# Reshaping a minibinder against an archaeal exosome protein

The target is an exosome protein from a Candidatus Helarchaeota archaeon, possibly a single domain of it.

Target sequence: MKDIKKLEIEAYIQATEDSEKVFTAIRNIIPPEIRDDENKFITNNVRGVYHNPITIVRVKYLQKARQIVEYIAKLLSESDKKYLFQTMKRRIDKGNLYLRFGKQELYQNKLMIKEIQDMVKLRIGFSSRYSTQEKMTETLRKIGLIKA

Starting minibinder: MSEREELVEAAINEIEDVTGDKGLEDQYEKSGSEEAEEKLEKKGRELLEAVNKGENTNEALRELYREVKEDMQ

Predicted structure:
Amino acid sequence: MKDIKKLEIEAYIQATEDSEKVFTAIRNIIPPEIRDDENKFITNNVRGVYHNPITIVRVKYLQKARQIVEYIAKLLSESDKKYLFQTMKRRIDKGNLYLRFGKQELYQNKLMIKEIQDMVKLRIGFSSRYSTQEKMTETLRKIGLIKA
Amino acid sequence: MSEREELVEAAINEIEDVTGDKGLEDQYEKSGSEEAEEKLEKKGRELLEAVNKGENTNEALRELYREVKEDMQ
Repeated sequence: MKDIKKLEIEAYIQATEDSEKVFTAIRNIIPPEIRDDENKFITNNVRGVYHNPITIVRVKYLQKARQIVEYIAKLLSESDKKYLFQTMKRRIDKGNLYLRFGKQELYQNKLMIKEIQDMVKLRIGFSSRYSTQEKMTETLRKIGLIKA
Repeated sequence: MSEREELVEAAINEIEDVTGDKGLEDQYEKSGSEEAEEKLEKKGRELLEAVNKGENTNEALRELYREVKEDMQ
């Protein structure tokens, strides 16, 4: 029984942005061997507070989610791993762990945790048996995504 | 884990998310229901396709939940 069962990536594309750069940012957190499975990007056009056009890009993995988290663990700096460990409680909701990364940094193939503005959001879904904070922490420590 | 097991697990995870029944996986494992397994496997395969197309599956998942719960009794 797998501990990490799904993963969703979401980003906003502002009207003034090159959508391909945002797609590249998303691809950079996906392992190369998974990256080419197919075009899984789902886009929805919406309006922001000032009626400006915004595109929401989403991709969801019901399989291979653990492999993606393992890849992210290889990319994340040691200081950000410690920061995640210290802030785990704030990022958990209903069996999901939420991470946020700098979108521009990702486009340049650099993974950095960022809490506001211009980010790529990641939702990591844990199976029911592994969905408490203690179980999530144990799983992520074994994977190497967090460090005490 | 076999492909069949992965598909069943994916379906169970999505049903648990939609219904809030966090005990479904344990119930399924204890039941040994072949009928539930077949329905879950089929739905798991359909979910992979639906996710790639951005389709909403919530109503179908709630319906399957009721059927699978009955199978597992």

Nothing here has been measured: all structures and effects on binding are computed predictions.

## Acidic side chains facing the target's N-terminus

The first candidate changes the binder's glutamate 25 to lysine, which is predicted to weaken binding. Glu25, on helix 2, rests against target Met1, while the lysine variant cannot be placed reliably. A positive charge may be unwelcome near target Lys2 and Lys5. The starting design stays.

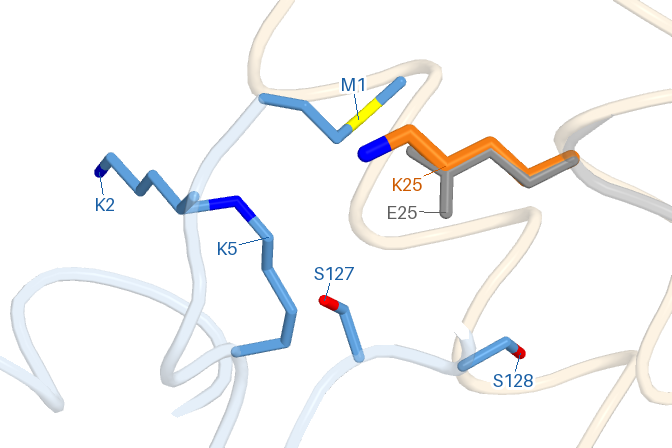
Glutamate 25 to lysine, overlaid on the earlier pose, with the old side chain gray, the new one orange and target residues, including Met1, Lys2 and Lys5, blue. In every panel, a dashed line is a polar contact in that particular model; the discussion ignores those that don't recur across predictions.

Changing aspartate 17 to glutamate gives a poorer predicted binder. Asp17, on helix 1, forms a salt bridge with target Lys6, and the variant's position is uncertain. Since glutamate keeps the charge, its extra length is the likely problem. Asp17 is retained.

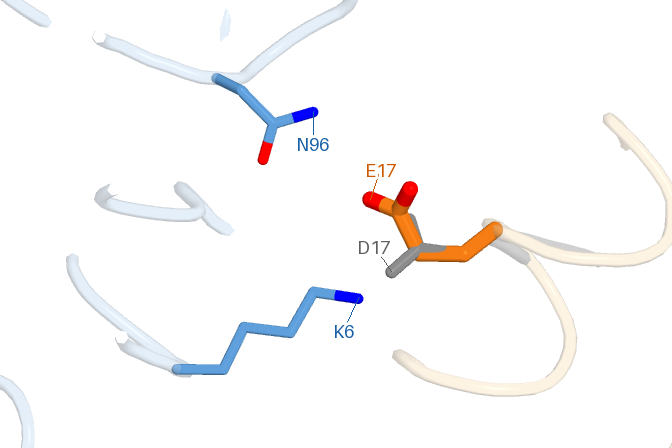
Aspartate 17 to glutamate, overlaid on the earlier pose near target Lys6 and Asn96.

## Helix 1 and the rest of the bundle

Asparagine 13 to tyrosine is computed to be favorable. Asn13 touches target Lys5, and Tyr13 extends that contact to target Lys2 and Ser127. An aromatic ring can lie along the hydrocarbon stems of lysines, which probably outweighs what target Lys2 gives up: its contact with binder Met1 and its backbone hydrogen bond with binder Glu9. This becomes the best design so far.

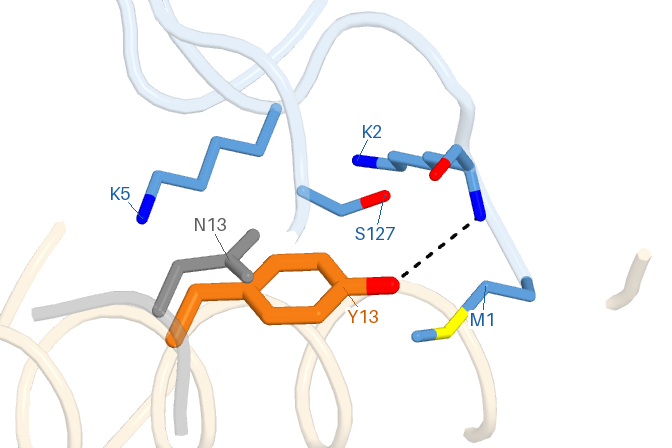
Asparagine 13 to tyrosine, with target Met1, Lys2, Lys5 and Ser127.

With Tyr13 in place, asparagine 58 to aspartate leaves predicted binding about the same. Neither side chain makes a lasting target contact from this helix 4 position. Binder Val51 loses touch with target Lys60 at no evident cost. The replacement is not kept.

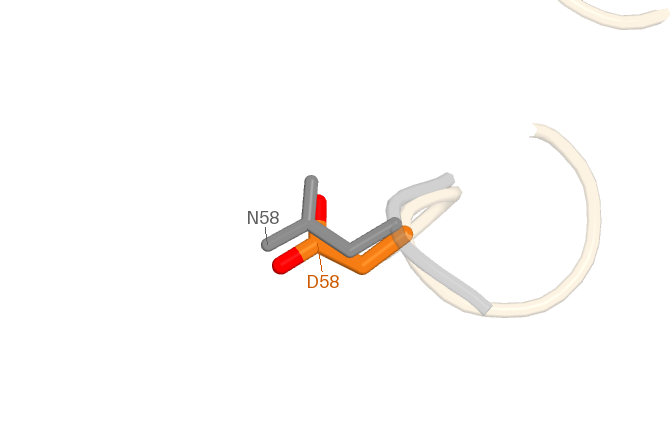
Asparagine 58 to aspartate, with no target residue close enough to draw.

Alanine 10 to phenylalanine brings a large predicted loss. Ala10, on helix 1, only grazes target Leu62, and the variant has no dependable bound arrangement. The ring is probably too big for the space beside that leucine, and the candidate is dropped.

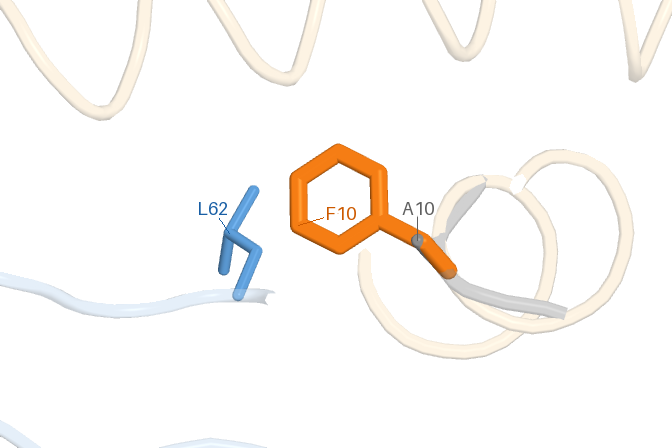
Alanine 10 to phenylalanine, overlaid on the earlier pose beside target Leu62.

The next candidate, glutamate 14 to tryptophan, is a much poorer predicted binder. From helix 1, Glu14 forms salt bridges with target Lys6 and Lys60 and leans on Leu62. The variant's placement is unresolved, but tryptophan cannot pair with those charges and may crowd the site. Glu14 stays.

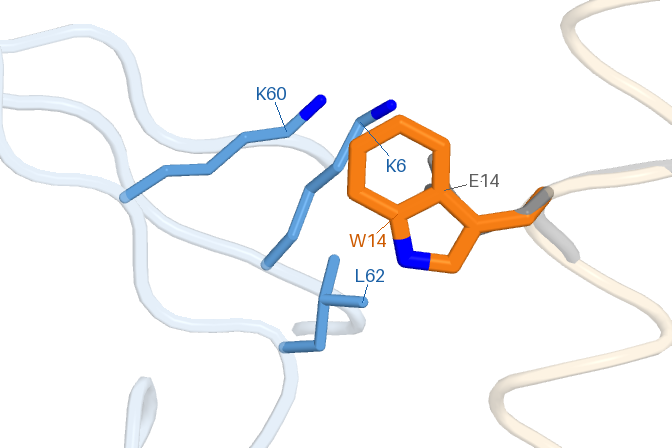
Glutamate 14 to tryptophan, overlaid on the earlier pose with target Lys6, Lys60 and Leu62.

Tyrosine 13 to tryptophan is computed to be strongly unfavorable. Tyr13 nestles among target Lys2, Lys5 and Ser127, whereas the variant yields no trustworthy complex. The site seems to reward a ring of tyrosine's size without having room for a fused double ring. Tyrosine remains.

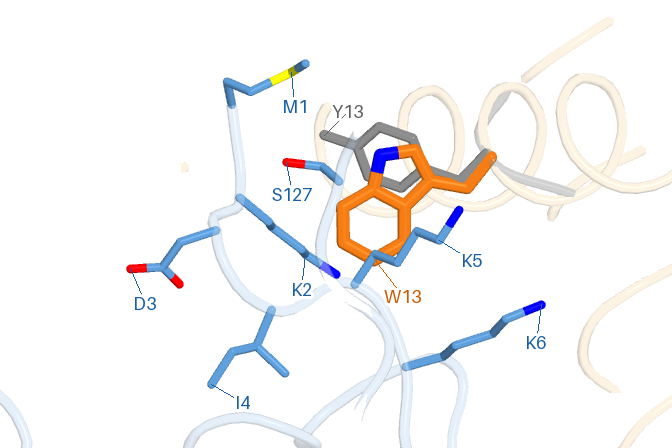
Tyrosine 13 to tryptophan, overlaid on the earlier pose with target Met1 through Lys6 and Ser127.

On helix 3, lysine 43 to methionine is predicted to weaken binding sharply. Lys43 has no persistent target partner, and the variant cannot be positioned with confidence, so the contacts do not explain the result. The replacement is discarded.

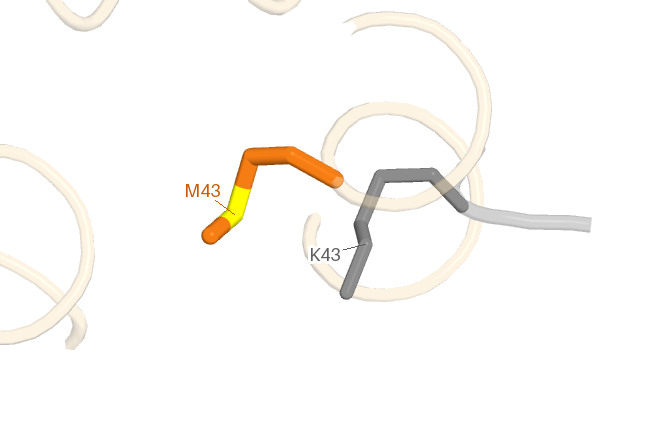
Lysine 43 to methionine, with no target residue near enough to show.

## Around target Arg129, Met1 and Lys2

A large predicted loss follows from changing aspartate 26 to asparagine. Asp26, on helix 2, makes a salt bridge with target Arg129, and how the variant would sit is unclear. Asparagine is nearly the same size but neutral, which points to the missing charge. Asp26 is kept.

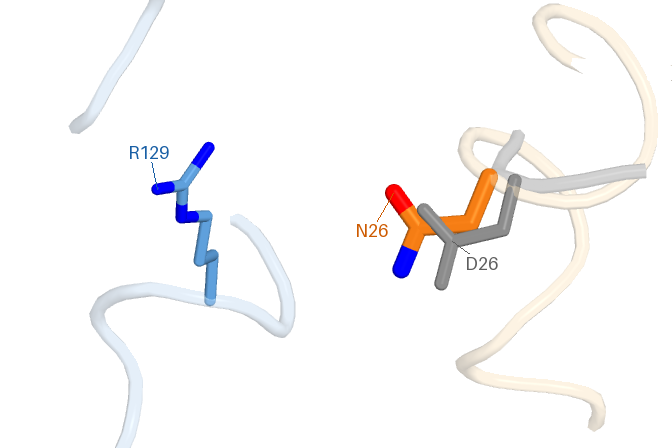
Aspartate 26 to asparagine, beside target Arg129.

Glutamate 9 to leucine is predicted to strengthen binding. Both side chains merely brush target Met1 and Lys2 from helix 1, so the contacts offer no clear reason. Leucine may suit the nonpolar methionine or help stabilize its own helix. The best design so far now carries Leu9 and Tyr13.

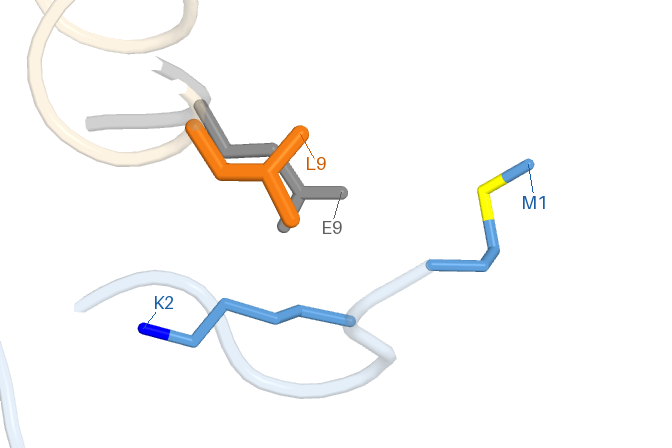
Glutamate 9 to leucine, with target Met1 and Lys2.

## Along target Lys5 and Lys6

On this new background, aspartate 17 to glutamate is again computed to be unfavorable. Asp17 now forms salt bridges with target Lys5 and Lys6, but Glu17 keeps only Lys6, and binder Asn52 loses a hydrogen bond to target Lys40. The shorter acid apparently positions its charge better, and it stays.

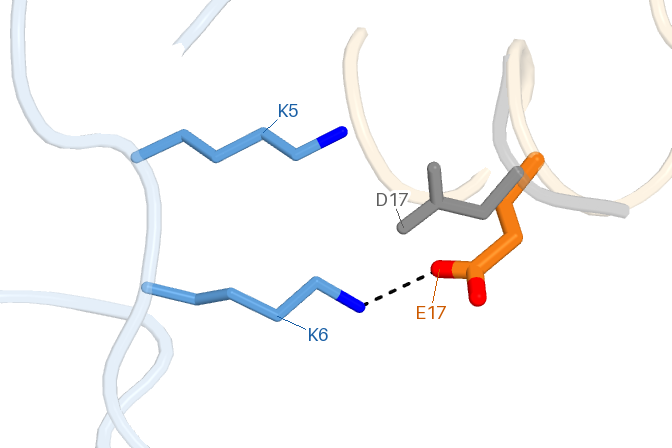
Aspartate 17 to glutamate, with target Lys5 and Lys6.

Changing lysine 22 to phenylalanine makes a far poorer predicted binder. Lys22 sits in a binder loop close to target Lys5, so removing its charge might be expected to ease repulsion. Yet the variant finds no reliable placement, which the contacts leave unexplained. Lys22 remains.

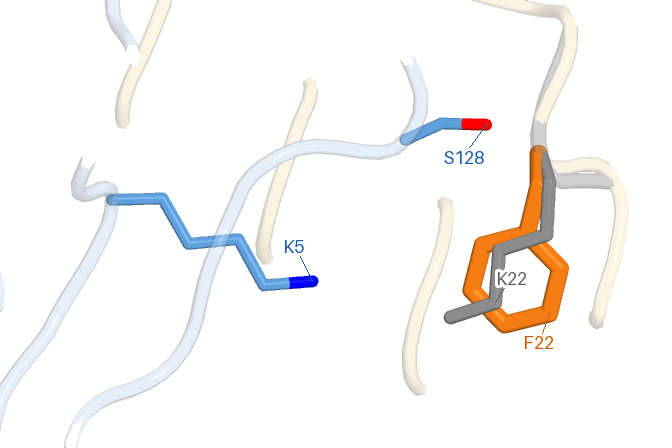
Lysine 22 to phenylalanine, overlaid on the earlier pose near target Lys5 and Ser128.

Glutamate 14 to aspartate is predicted to weaken binding greatly. In the best design so far, Glu14 pairs with target Lys6 and lies against Leu62. The variant's complex is too uncertain to read, but aspartate is plausibly too short to serve both partners. It is set aside.

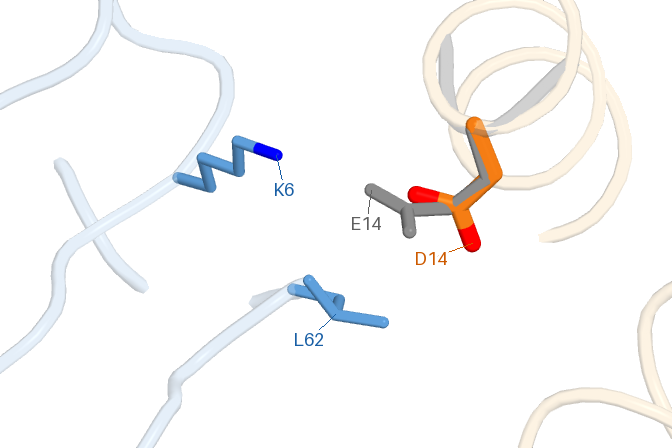
Glutamate 14 to aspartate, overlaid on the earlier pose with target Lys6 and Leu62.

Glutamate 14 to tryptophan, now alongside Leu9, again gives a large predicted loss and is rejected. The acid that pairs with target Lys6 is gone, and no convincing bound structure emerges. Together with the aspartate result, this suggests that position 14 needs both charge and reach.

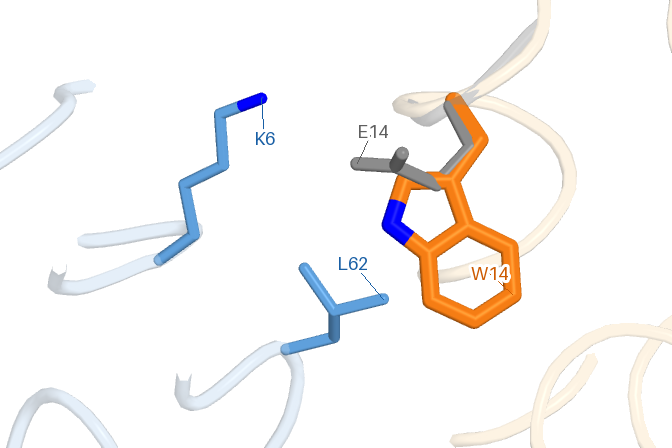
Glutamate 14 to tryptophan, overlaid on the earlier pose beside target Lys6 and Leu62.

## Facing target Arg129 and the Leu62 loop

Aspartate 26 to glutamate is computed to be roughly neutral. The salt bridge with target Arg129 gives way to a glancing contact. Given the asparagine result, a nearby negative charge may matter more here than exact pairing. Asp26 is carried forward.

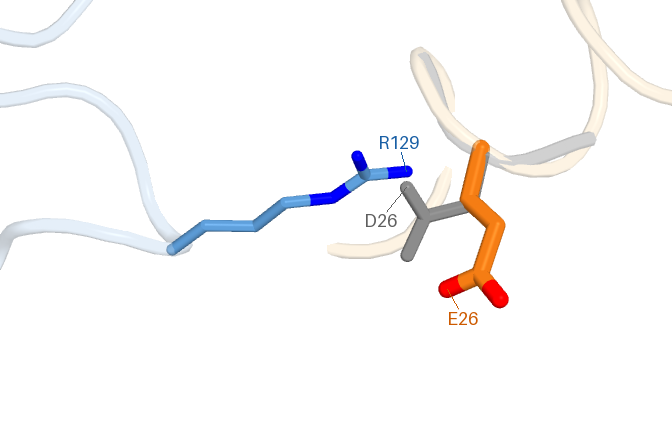
Aspartate 26 to glutamate, beside target Arg129.

Alanine 10 to valine brings a large predicted gain. Ala10 scarcely reaches target Leu62 and Gln63, while Val10 sits against Leu62, probably filling a gap too small for phenylalanine. Binder Met1 also meets target Met1, and binder Tyr13 gains a hydrogen bond to the backbone of target Lys2, although binder Asn52 loses its hydrogen bond to target Lys40. Val10 joins the best design so far.

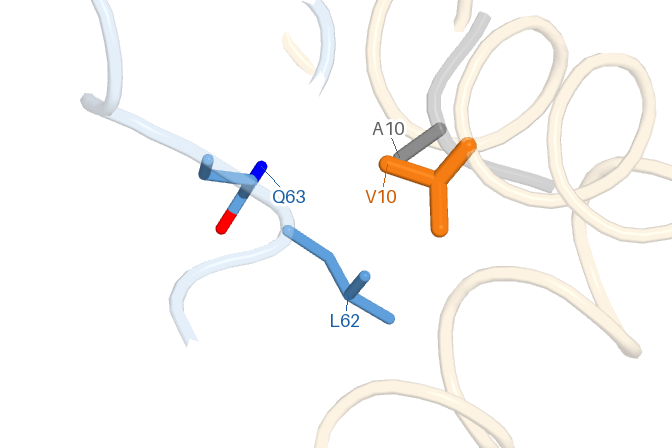
Alanine 10 to valine, with target Leu62 and Gln63.

Changing aspartate 26 to tyrosine is predicted to weaken binding. Tyr26 only skims target Arg129 where Asp26 forms a salt bridge, and binder Glu25 loses its own packing and salt bridge with that arginine. Binder Asn52 picks up contacts with target Ile42 and Val59 and a hydrogen bond to the Lys60 backbone, but these apparently do not make up for the lost charge pairing. Asp26 stays.

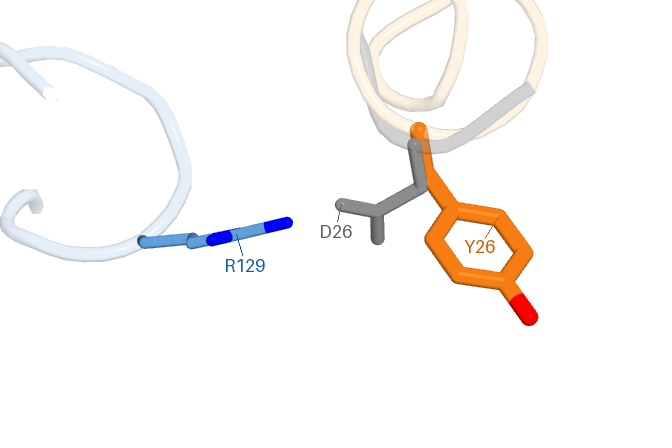
Aspartate 26 to tyrosine, beside target Arg129.

Valine 10 to threonine makes little difference to predicted binding. Thr10 keeps the contact with target Leu62 and adds a hydrogen bond to target Gln63. The shared branched shape seems to be what counts, and the new bond may only repay the cost of taking a hydroxyl out of water. Valine is kept.

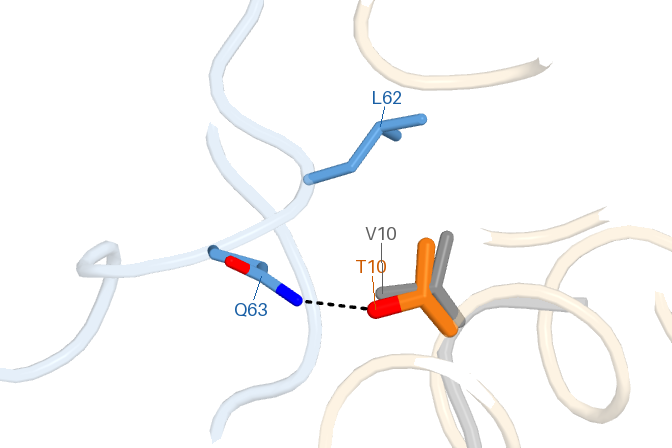
Valine 10 to threonine, with target Leu62 and Gln63.

## The interface as a whole

The best design overall combines asparagine 13 to tyrosine, glutamate 9 to leucine and alanine 10 to valine. It is a far better predicted binder than the start, and its interface is modelled with confidence.

Final minibinder: MSEREELVLVAIYEIEDVTGDKGLEDQYEKSGSEEAEEKLEKKGRELLEAVNKGENTNEALRELYREVKEDMQ

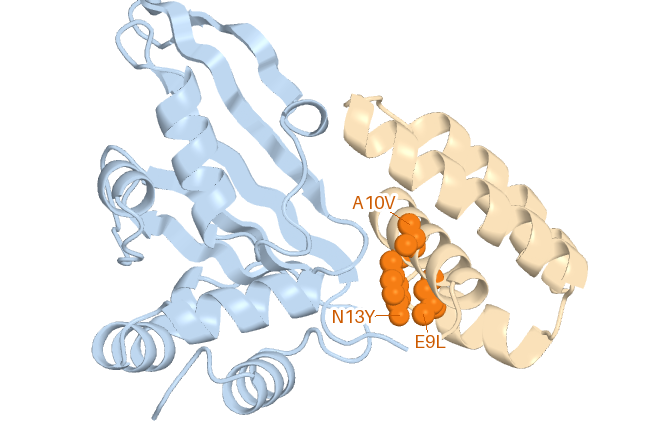
The final complex, with the target pale blue, the binder pale orange and the side chains that differ from the start as orange spheres.

The predictions favor closely fitted side chains along the binder's helix 1. Position 10 suits a small branched residue, valine or threonine, against target Leu62, which binder Leu48 and Val51 also contact. Position 13 suits tyrosine, which lies among target Lys2, Lys5 and Ser127 and hydrogen bonds to the Lys2 backbone. At position 9, leucine is preferred to glutamate beside target Met1 and Lys2.

Around this patch, the predictions favor acids matched to the target's basic residues: glutamate at 14 for Lys6, aspartate at 17 for Lys5 and Lys6, and either acid at 26, which faces target Arg129 together with binder Glu25 and Glu29. They argue against removing or reversing the charge at 14, 25 or 26, swapping acid lengths at 14 or 17, and oversized rings at 10 or 13. Binder Lys22 and Lys43 are also best left in place, since the replacement tried at each brings a large predicted loss that the contacts do not explain.